# A nanobody against a Nitrososphaeria helix-turn-helix regulator

The starting design is a nanobody (VHH) that lies across helices of its target, a helix-turn-helix transcriptional regulator from Nitrososphaeria. All structures and outcomes described here come from computation, and none has been measured.

Target sequence: MSINIRKLSLKAKLFRGLADTTRLSILECLRNGERTTSEIVRETNQNQSNISNHLACLLDCGLVRNRREGKKVFYNLNNERVAKFLEESDIVLAEIISGLYKCVNYNDESTMINIRK

Starting nanobody: DVQLVESGGGLVQPGGSLRLSCAASESIFRHYTMAWYRQGPGEQRELVAVIASSGSTAYADSVKGRFTISRDNAKNMVYLLMSNLRPEDTAVYYCNRFLGSPWGQGTQVTVSS

Here is the predicted structure of the unmutated complex.
């Protein structure tokens, strides 16, 4: 039985949409509810063109949705399952933090976090 | 302006128990993974426990089996029940979103005979 490479490519696209600290910062803002671009710019302390580009990526990947109200565009997480995924990824990260530091980078200036189980 | 208030710390003898509480605003609580951290004298702040809104948890090795994190989503409260306390648990305990900022004032726990 061969692995379905097209399904894996779609899953890889989803994870690439998540794999950016600016996009993750935007998603963290949206866990509180919907935001305009200006609110996201302020909360992430990033420039507007950079935020607009990342929002376009998040829309294209299906991680966020938008709606218009008058002249304003509001962004939100696409659905509750995206929010739940972000929460569970925190638990996964907390459980393997020492492993991530060992595999991905050399200790980040002496911060140590030990979490198991 | 203050979004996190830790309480419940105190002086306790080894083997004793304490229950810490954290009141958080809805804007930093709802839909977020919440955490307890601690910072001992002259030490870096370290993660103690985390809890997702679903109830999924993880604990530092040093506290497994002794500490229990819980949350009340209706009240925007996070708790840390600490049992069988040891002198090395002496620290200021902080509540926050997992990997979040800024920090509250914390609550002091001192374990001493």
């Amino acid at each position: 039985m061969s692995i379905n490479i097209r399904k894996l490519s779609l899953k890889a696209k989803l994870f690439r949409g998540l794999a950016d600290t600016t996009r993750l910062s935007i998603l963290e803002c949206l866990r509180n509810g919907e935001r305009t671009t200006s609110e996201i710019v302020r909360e992430t302390n990033q420039n507007q063109s950079n935020i607009s580009n990342h929002l376009a990526c998040l829309l294209d990947c299906g991680l966020v949705r938008n709606r218009r109200e008058g002249k304003k565009v509001f962004y939100n997480l696409n659905n509750e399952r995206v929010a739940k995924f972000l929460e569970e990824s925190d638990i996964v990260l907390a459980e393997i933090i020492s492993g991530l530091y060992k595999c991905v980078n050399y200790n980040d200036e002496s911060t140590m976090i030990n979490i198991r189980k | 302006d203050v979004q996190l208030v830790e309480s419940g710390g105190g002086l306790v003898q080894p083997g004793g128990s304490l229950r810490l509480s954290c009141a958080a605003s809805e804007s930093i609580f709802r839909h977020y993974t919440m955490a307890w951290y601690r910072q001992g004298p002259g030490e870096q702040r370290e993660l103690v426990a985390v809890i997702a809104s679903s109830g999924s948890t993880a604990y530092a090795d040093s506290v497994k089996g002794r500490f229990t994190i819980s949350r009340d989503n209706a009240k925007n409260m996070v708790y840390l029940l600490m049992s069988n306390l040891r002198p090395e648990d002496t620290a200021v305990y902080y509540c926050n979103r997992f990997l979040g900022s800024p920090w509250g004032q914390g609550t002091q726990v001192t374990v001493s005979s």

Residues are numbered sequentially along each chain, not by an antibody scheme. In CDR1, the backbone of His31 hydrogen-bonds to target Arg31. Tyr32 hydrogen-bonds to the backbone of target Glu28 and rests against target Arg31 and Asn32, while Thr33 packs and hydrogen-bonds with target Asp90.

In CDR2, Ser53 and Ser56 hydrogen-bond to target Glu87 and Glu88 respectively, and Ala58 meets target Glu95. Val50, Ala52 and framework Leu47 together cover the target's Ile91 and Ala94. From CDR3, Phe98 lies over target Asp90, Leu93 and Ala94.

Each step makes substitutions in the reference, the best nanobody so far, and is compared with it. The starting design is the first reference.

## 1. Thr33Asn/Phe98Lys

Predicted affinity falls sharply with Thr33Asn/Phe98Lys. The variant has no reliable pose, so its contacts are unknown. In the reference, both residues meet target Asp90, and Phe98 also covers target Leu93 and Ala94. Lysine could pair with the aspartate, but is probably a poor replacement for a ring on that nonpolar surface.

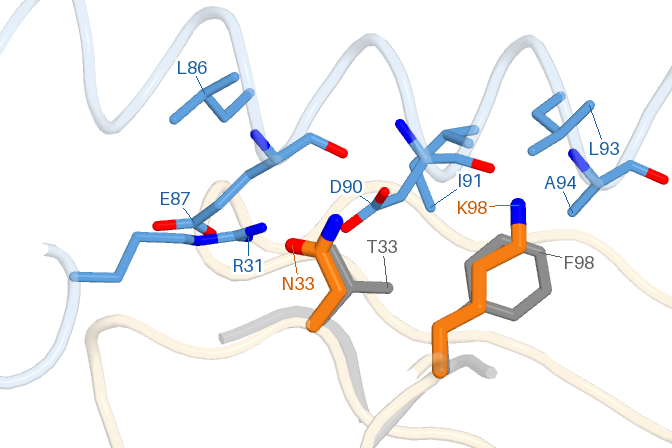
Thr33Asn/Phe98Lys laid onto the reference pose near target Asp90, Leu93 and Ala94, with old side chains gray, new ones orange and target residues blue. In every panel, a dashed line is a polar contact in that particular model; the text follows the consensus of the predictions, so the two can differ.

## 2. Thr33Ile/Phe98Leu

Thr33Ile/Phe98Leu makes a much poorer predicted binder, again without a dependable pose. Isoleucine keeps threonine's branched shape but lacks the hydroxyl for bonding to target Asp90. Leucine is hydrophobic, but smaller than phenylalanine and not flat. Either change could be responsible.

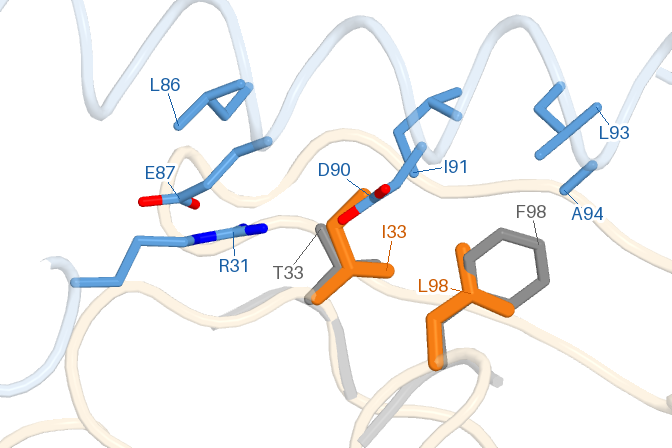
Thr33Ile/Phe98Leu superimposed on the reference pose, with target Asp90, Leu93 and Ala94.

## 3. Arg30Lys/His31Gly

With Arg30Lys/His31Gly, predicted affinity rises substantially. Lys30 packs against target Asn32, which Arg30 only grazes. Gly31 keeps the hydrogen bond to target Arg31, since that bond uses the backbone. The pose shifts, and the binder's Tyr32 gains packing on target Glu28.

Glycine's flexibility may let CDR1 settle closer, although the two substitutions cannot be credited separately. This variant becomes the reference.

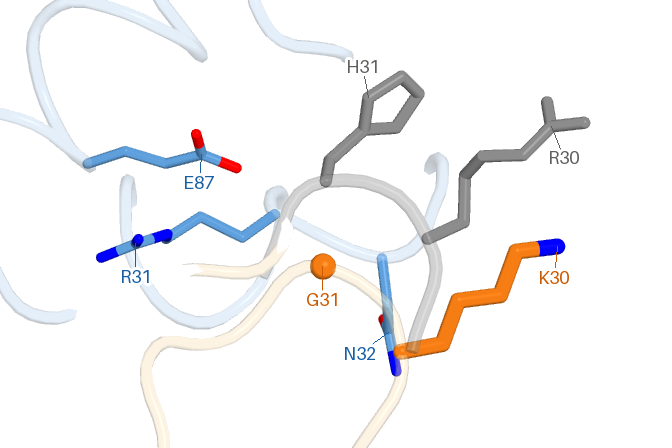
Arg30Lys/His31Gly beside target Arg31, Asn32 and Glu87.

## 4. Tyr32Asp/Ser56Tyr

Tyr32Asp/Ser56Tyr sends predicted affinity far down, and the nanobody cannot be placed with confidence. Aspartate removes the ring that lies against target Glu28, Arg31 and Asn32, and could put a negative charge near that glutamate. Tyrosine also adds bulk where the small Ser56 now touches target Ile91.

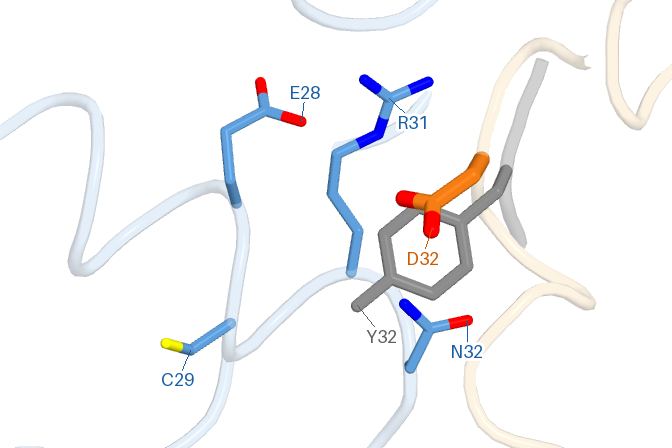
Tyr32Asp with target Glu28, Cys29, Arg31 and Asn32.

## 5. Gly31Asp/Phe98Met

The Gly31Asp/Phe98Met variant is a far poorer predicted binder and has no trustworthy pose. In the reference, Phe98 spans target Asp90, Leu93, Ala94 and Ile97, a surface that flexible methionine may cover less well. Aspartate might seem to suit target Arg31, but the existing bond there comes from the Gly31 backbone, and a side chain could restrict the loop.

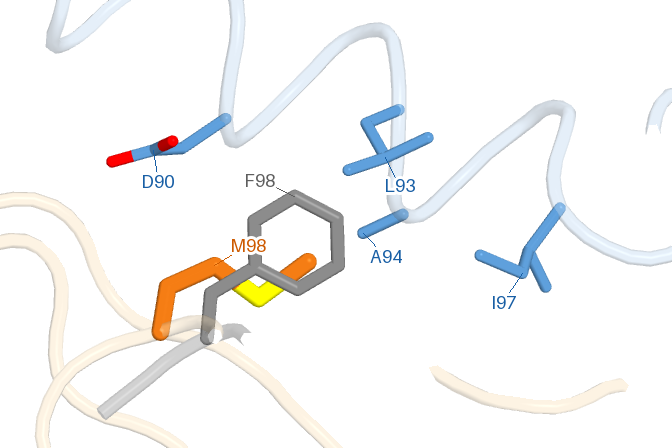
Phe98Met with target Asp90, Leu93, Ala94 and Ile97.

## 6. Ser27Gln/Ser54Tyr

Ser27Gln/Ser54Tyr leaves predicted affinity about the same. Gln27 retains the backbone hydrogen bond to target Asn32. Whereas Ser54 hardly reaches target Glu87, Tyr54 packs on target Lys84 and Glu87 and hydrogen-bonds to target Glu88.

Thr33 also gains hydrogen bonding to target Glu87, and Val50 takes up a contact with target Ile91 as Ser56 loses one. The added contacts bring no clear benefit, perhaps because they compete with water on a charged surface. The reference stays.

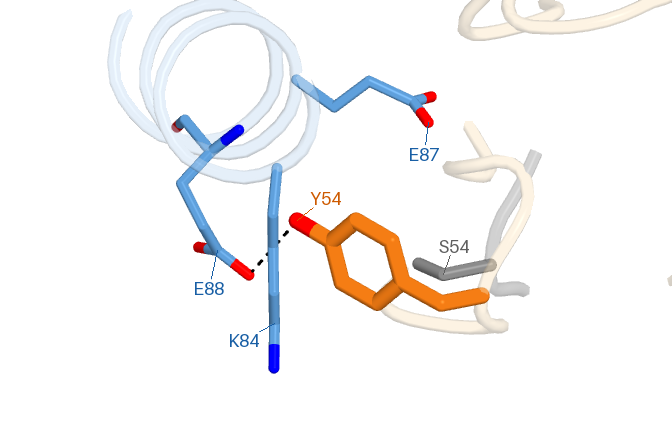
Ser54Tyr among target Lys84, Glu87 and Glu88.

## 7. Ala52Ser/Ser54Ile

Predicted affinity falls with Ala52Ser/Ser54Ile. Ser52 packs on target Glu87 and Ile91 as alanine does, and Ile54 reaches target Lys84. Thr33 and the backbone of Ser53 gain hydrogen bonds to target Glu87.

These contacts do not explain the decline. Possible costs are a hydroxyl pressed against the nonpolar target Ile91 and an isoleucine left among charged residues.

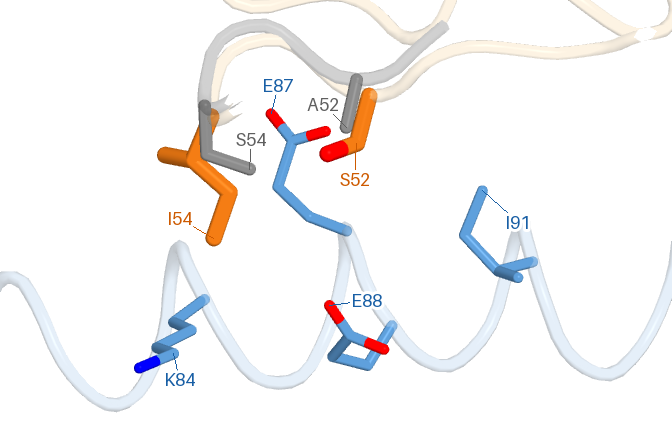
Ala52Ser/Ser54Ile near target Lys84, Glu87, Glu88 and Ile91.

## 8. Phe98Leu/Leu99Ala

Phe98Leu/Leu99Ala yields a much poorer predicted binder. Leu98 keeps the contact with target Asp90 but loses target Leu93, Ala94 and Ile97. Ala99 touches target Glu28, whereas Leu99 brushes target Leu93 and Ile97. The pose shifts, taking Ser27's backbone bond away from target Asn32 and Ala52 off target Ile91.

Shrinking both CDR3 side chains appears to uncover the target's hydrophobic patch, which would account for the loss.

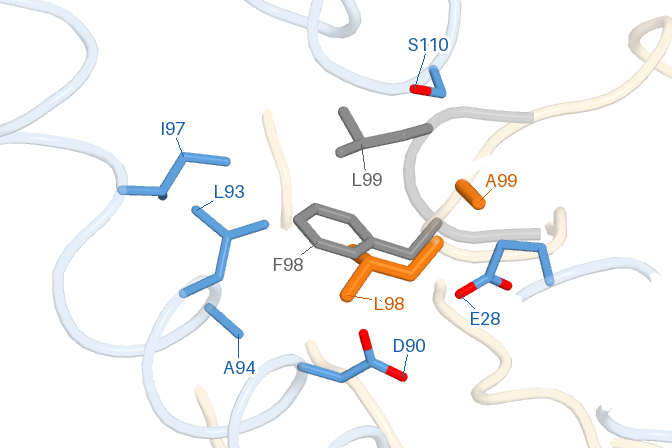
Phe98Leu/Leu99Ala with target Glu28, Asp90, Leu93, Ala94 and Ile97.

## 9. Tyr32Gln/Thr33His

After Tyr32Gln/Thr33His, predicted affinity drops steeply and no convincing pose emerges. Both new residues can form hydrogen bonds, but their shapes may not fit. Glutamine lacks the flat face that tyrosine presents to target Glu28, Arg31 and Asn32, and histidine is bulkier than the threonine at target Asp90.

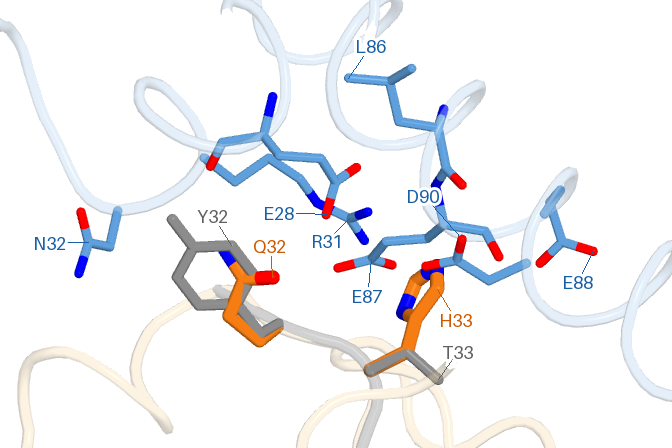
Tyr32Gln/Thr33His laid onto the reference pose near target Glu28, Arg31, Asn32 and Asp90.

## 10. Lys30Leu/Ser54Arg

Lys30Leu/Ser54Arg is neither a better nor a poorer predicted binder. Leu30 packs on target Asn32 as lysine does, suggesting that this contact needs no charge. Arg54 forms salt bridges with target Glu80 and Glu87, packs on target Lys84 and Glu87, and bonds to Glu87 through its backbone. Ala52, however, loses target Ile91.

The lost packing may offset the new charge pairs, which may themselves be worth little in water. The reference is unchanged.

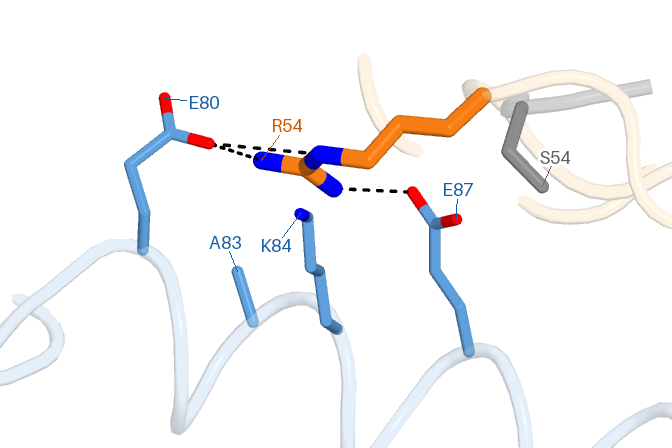
Ser54Arg with target Glu80, Ala83, Lys84 and Glu87.

## 11. Val50Pro/Phe98Asn

Val50Pro/Phe98Asn lowers predicted affinity greatly, leaving the pose uncertain. Both original residues touch target Ala94. Proline remains nonpolar, whereas asparagine puts a small polar amide in place of the ring over target Leu93, Ala94 and Ile97. Losing the ring is the likelier cause, in line with the earlier Phe98 variants.

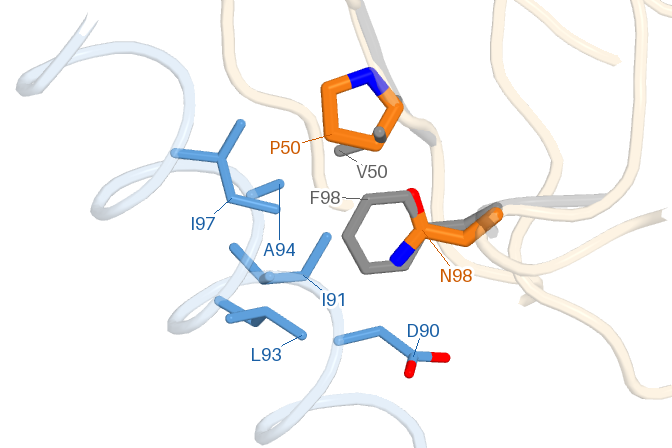
Val50Pro/Phe98Asn superimposed on the reference pose, with target Asp90, Ile91, Leu93, Ala94 and Ile97.

## 12. Lys30Ala/Tyr32Arg

With Lys30Ala/Tyr32Arg, the nanobody is a far poorer predicted binder. Ala30 scarcely reaches target Asn32. Arg32 forms a salt bridge with target Glu28, but gives up tyrosine's packing and its hydrogen bond to the target backbone, and sits close to the like charge of target Arg31.

The pose shifts, with Val50 replacing Ser56 on target Ile91 and Phe98 losing target Ile97. The salt bridge apparently cannot make up for the lost packing and nearby repulsion.

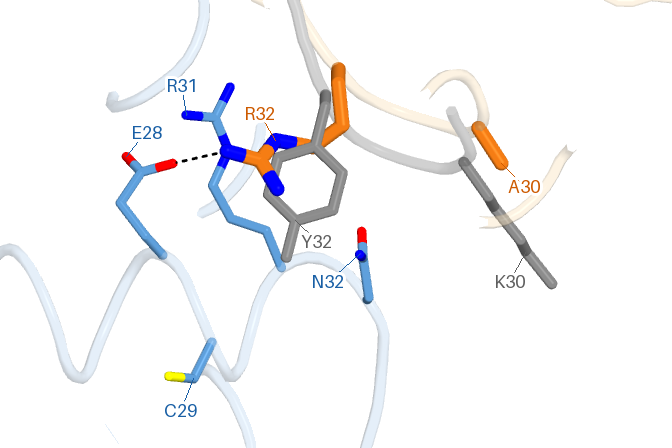
Lys30Ala/Tyr32Arg beside target Glu28, Cys29, Arg31 and Asn32.

## 13. Thr33Gln/Ser56Thr

Predicted affinity falls a long way with Thr33Gln/Ser56Thr, and the model offers no reliable pose. Ser56Thr adds only a methyl group near target Ile91. Glutamine is the larger change, and may be too long to reproduce threonine's close fit with target Asp90. Every variant that replaces Thr33 has lost its pose, though each carries a second substitution.

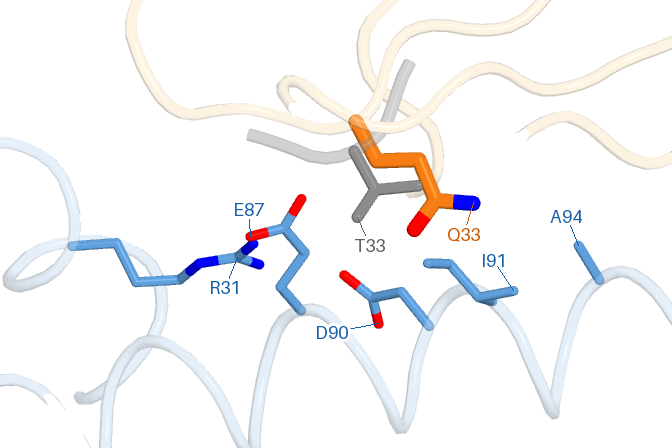
Thr33Gln with target Arg31, Glu87, Asp90, Ile91 and Ala94.

## 14. Gly31Tyr/Ala52Tyr

Gly31Tyr/Ala52Tyr produces a much poorer predicted binder whose placement is unresolved. Both substitutions put a large ring where a very small residue lies close to the target: Gly31 bonds to target Arg31, and Ala52 packs on target Glu87 and Ile91. Crowding at either site is plausible.

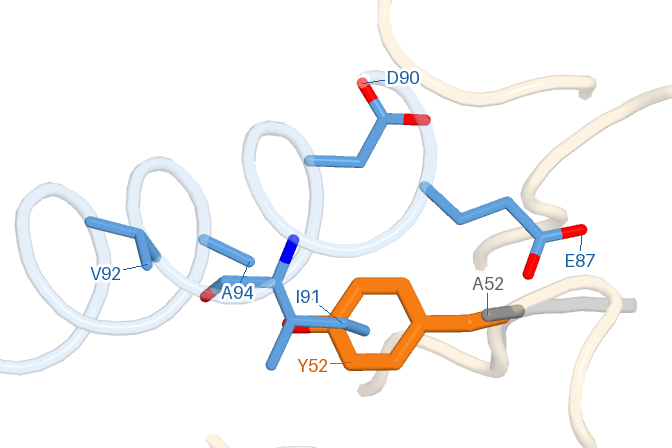
Ala52Tyr laid onto the reference pose near target Glu87, Asp90, Ile91 and Ala94.

## 15. Val50Pro/Ser53Lys

Predicted affinity rises with Val50Pro/Ser53Lys. Pro50 packs on target Ile91 as well as Ala94, while valine in the reference meets only the latter. Lys53 trades serine's hydrogen bond to target Glu87 for a salt bridge with target Glu80.

As the pose shifts, the backbone of Ser54 bonds to target Glu87, and Ser56 leaves target Ile91. Backbone bonds from Glu26 and Lys30 to target Asn32 replace the Ser27 bond and the Lys30 packing.

Broader nonpolar cover and the charge pair may both help. Proline is evidently tolerated here, which points further to Phe98Asn as the problem in step 11. This variant is the new reference.

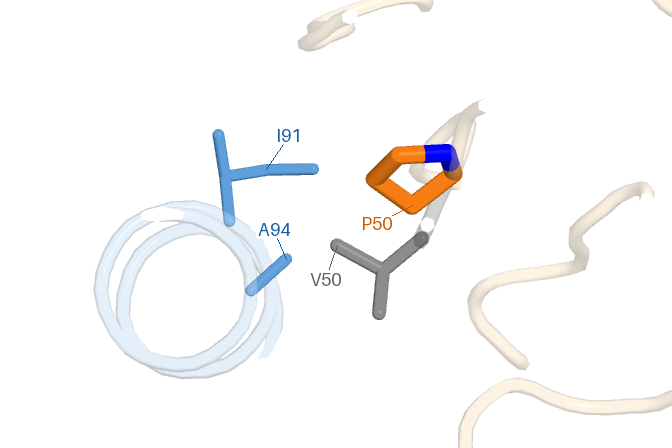
Val50Pro against target Ile91 and Ala94.

## 16. Ala52Gly/Ser101Gly

Ala52Gly/Ser101Gly gives a better predicted binder. Gly52 only skims target Glu87 and Ile91, on which alanine packs, and CDR3 position 101 has no lasting target contact before or after. The pose shifts: the backbone of Lys53 bonds to target Glu87, Ser54 bonds to target Lys84, and Ser56 returns to target Ile91. Gly31 loses its bond to target Arg31.

Removing the methyl group may let CDR2 fit the helix more closely, although an indirect effect of Gly101 cannot be excluded. Both substitutions are kept.

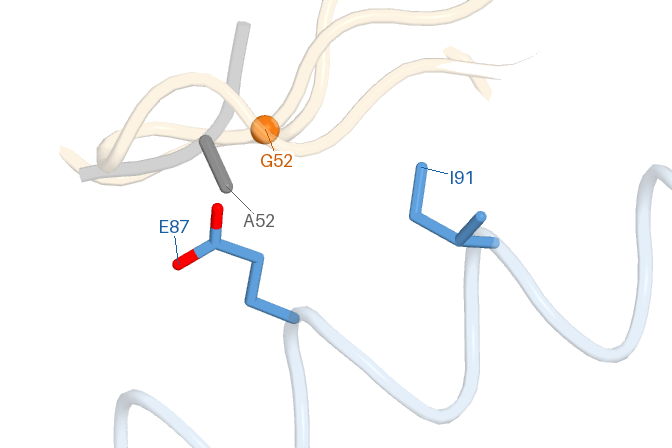
Ala52Gly next to target Glu87 and Ile91.

## The final design

The best design is the step 16 variant, carrying Arg30Lys/His31Gly/Val50Pro/Ala52Gly/Ser53Lys/Ser101Gly. Its interface is modelled with confidence, and it is a far better predicted binder than the starting nanobody.

Final nanobody: DVQLVESGGGLVQPGGSLRLSCAASESIFKGYTMAWYRQGPGEQRELVAPIGKSGSTAYADSVKGRFTISRDNAKNMVYLLMSNLRPEDTAVYYCNRFLGGPWGQGTQVTVSS

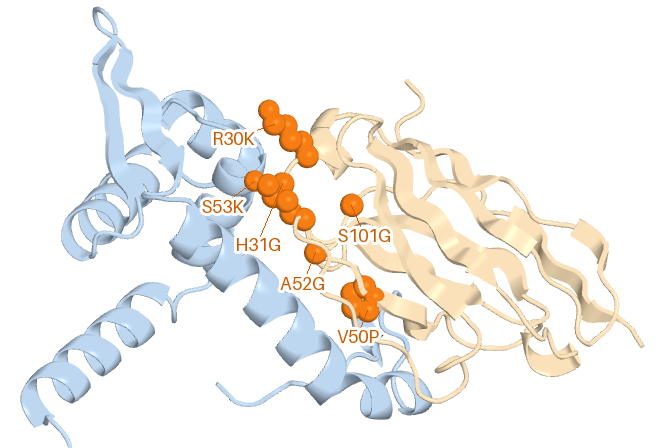
The whole final complex, with the target pale blue, the nanobody pale orange and side chains that differ from the start as orange spheres.

## What this target wants from a binder

The predictions favor keeping the binder's Tyr32, Thr33 and Phe98. Tyr32 supplies an aromatic face to target Glu28, Arg31 and Asn32. Thr33 offers a short hydroxyl side chain to target Asp90, and in the final design also bonds to target Arg31. Phe98 covers target Asp90, Leu93 and Ala94, with Leu47 and Pro50 extending the nonpolar cover across target Ala94 and Ile91. Every variant replacing Tyr32, Thr33 or Phe98 is a much poorer predicted binder, though none changes one of them alone.

Around this core, the models favor glycine at binder positions 31 and 52, and a side chain at 30 as long as lysine or leucine, near target Asn32. On the charged face of the target, they favor Lys53 reaching Glu80, and small polar Ser54 and Ser56 bonding among Lys84, Glu87 and Glu88. These preferences also rest on paired substitutions.

The predictions argue against bulk at binder positions 31 and 52, charge in place of Tyr32, and smaller or polar replacements for Phe98. Larger residues at position 54 add contacts, but no variant carrying one improves predicted affinity.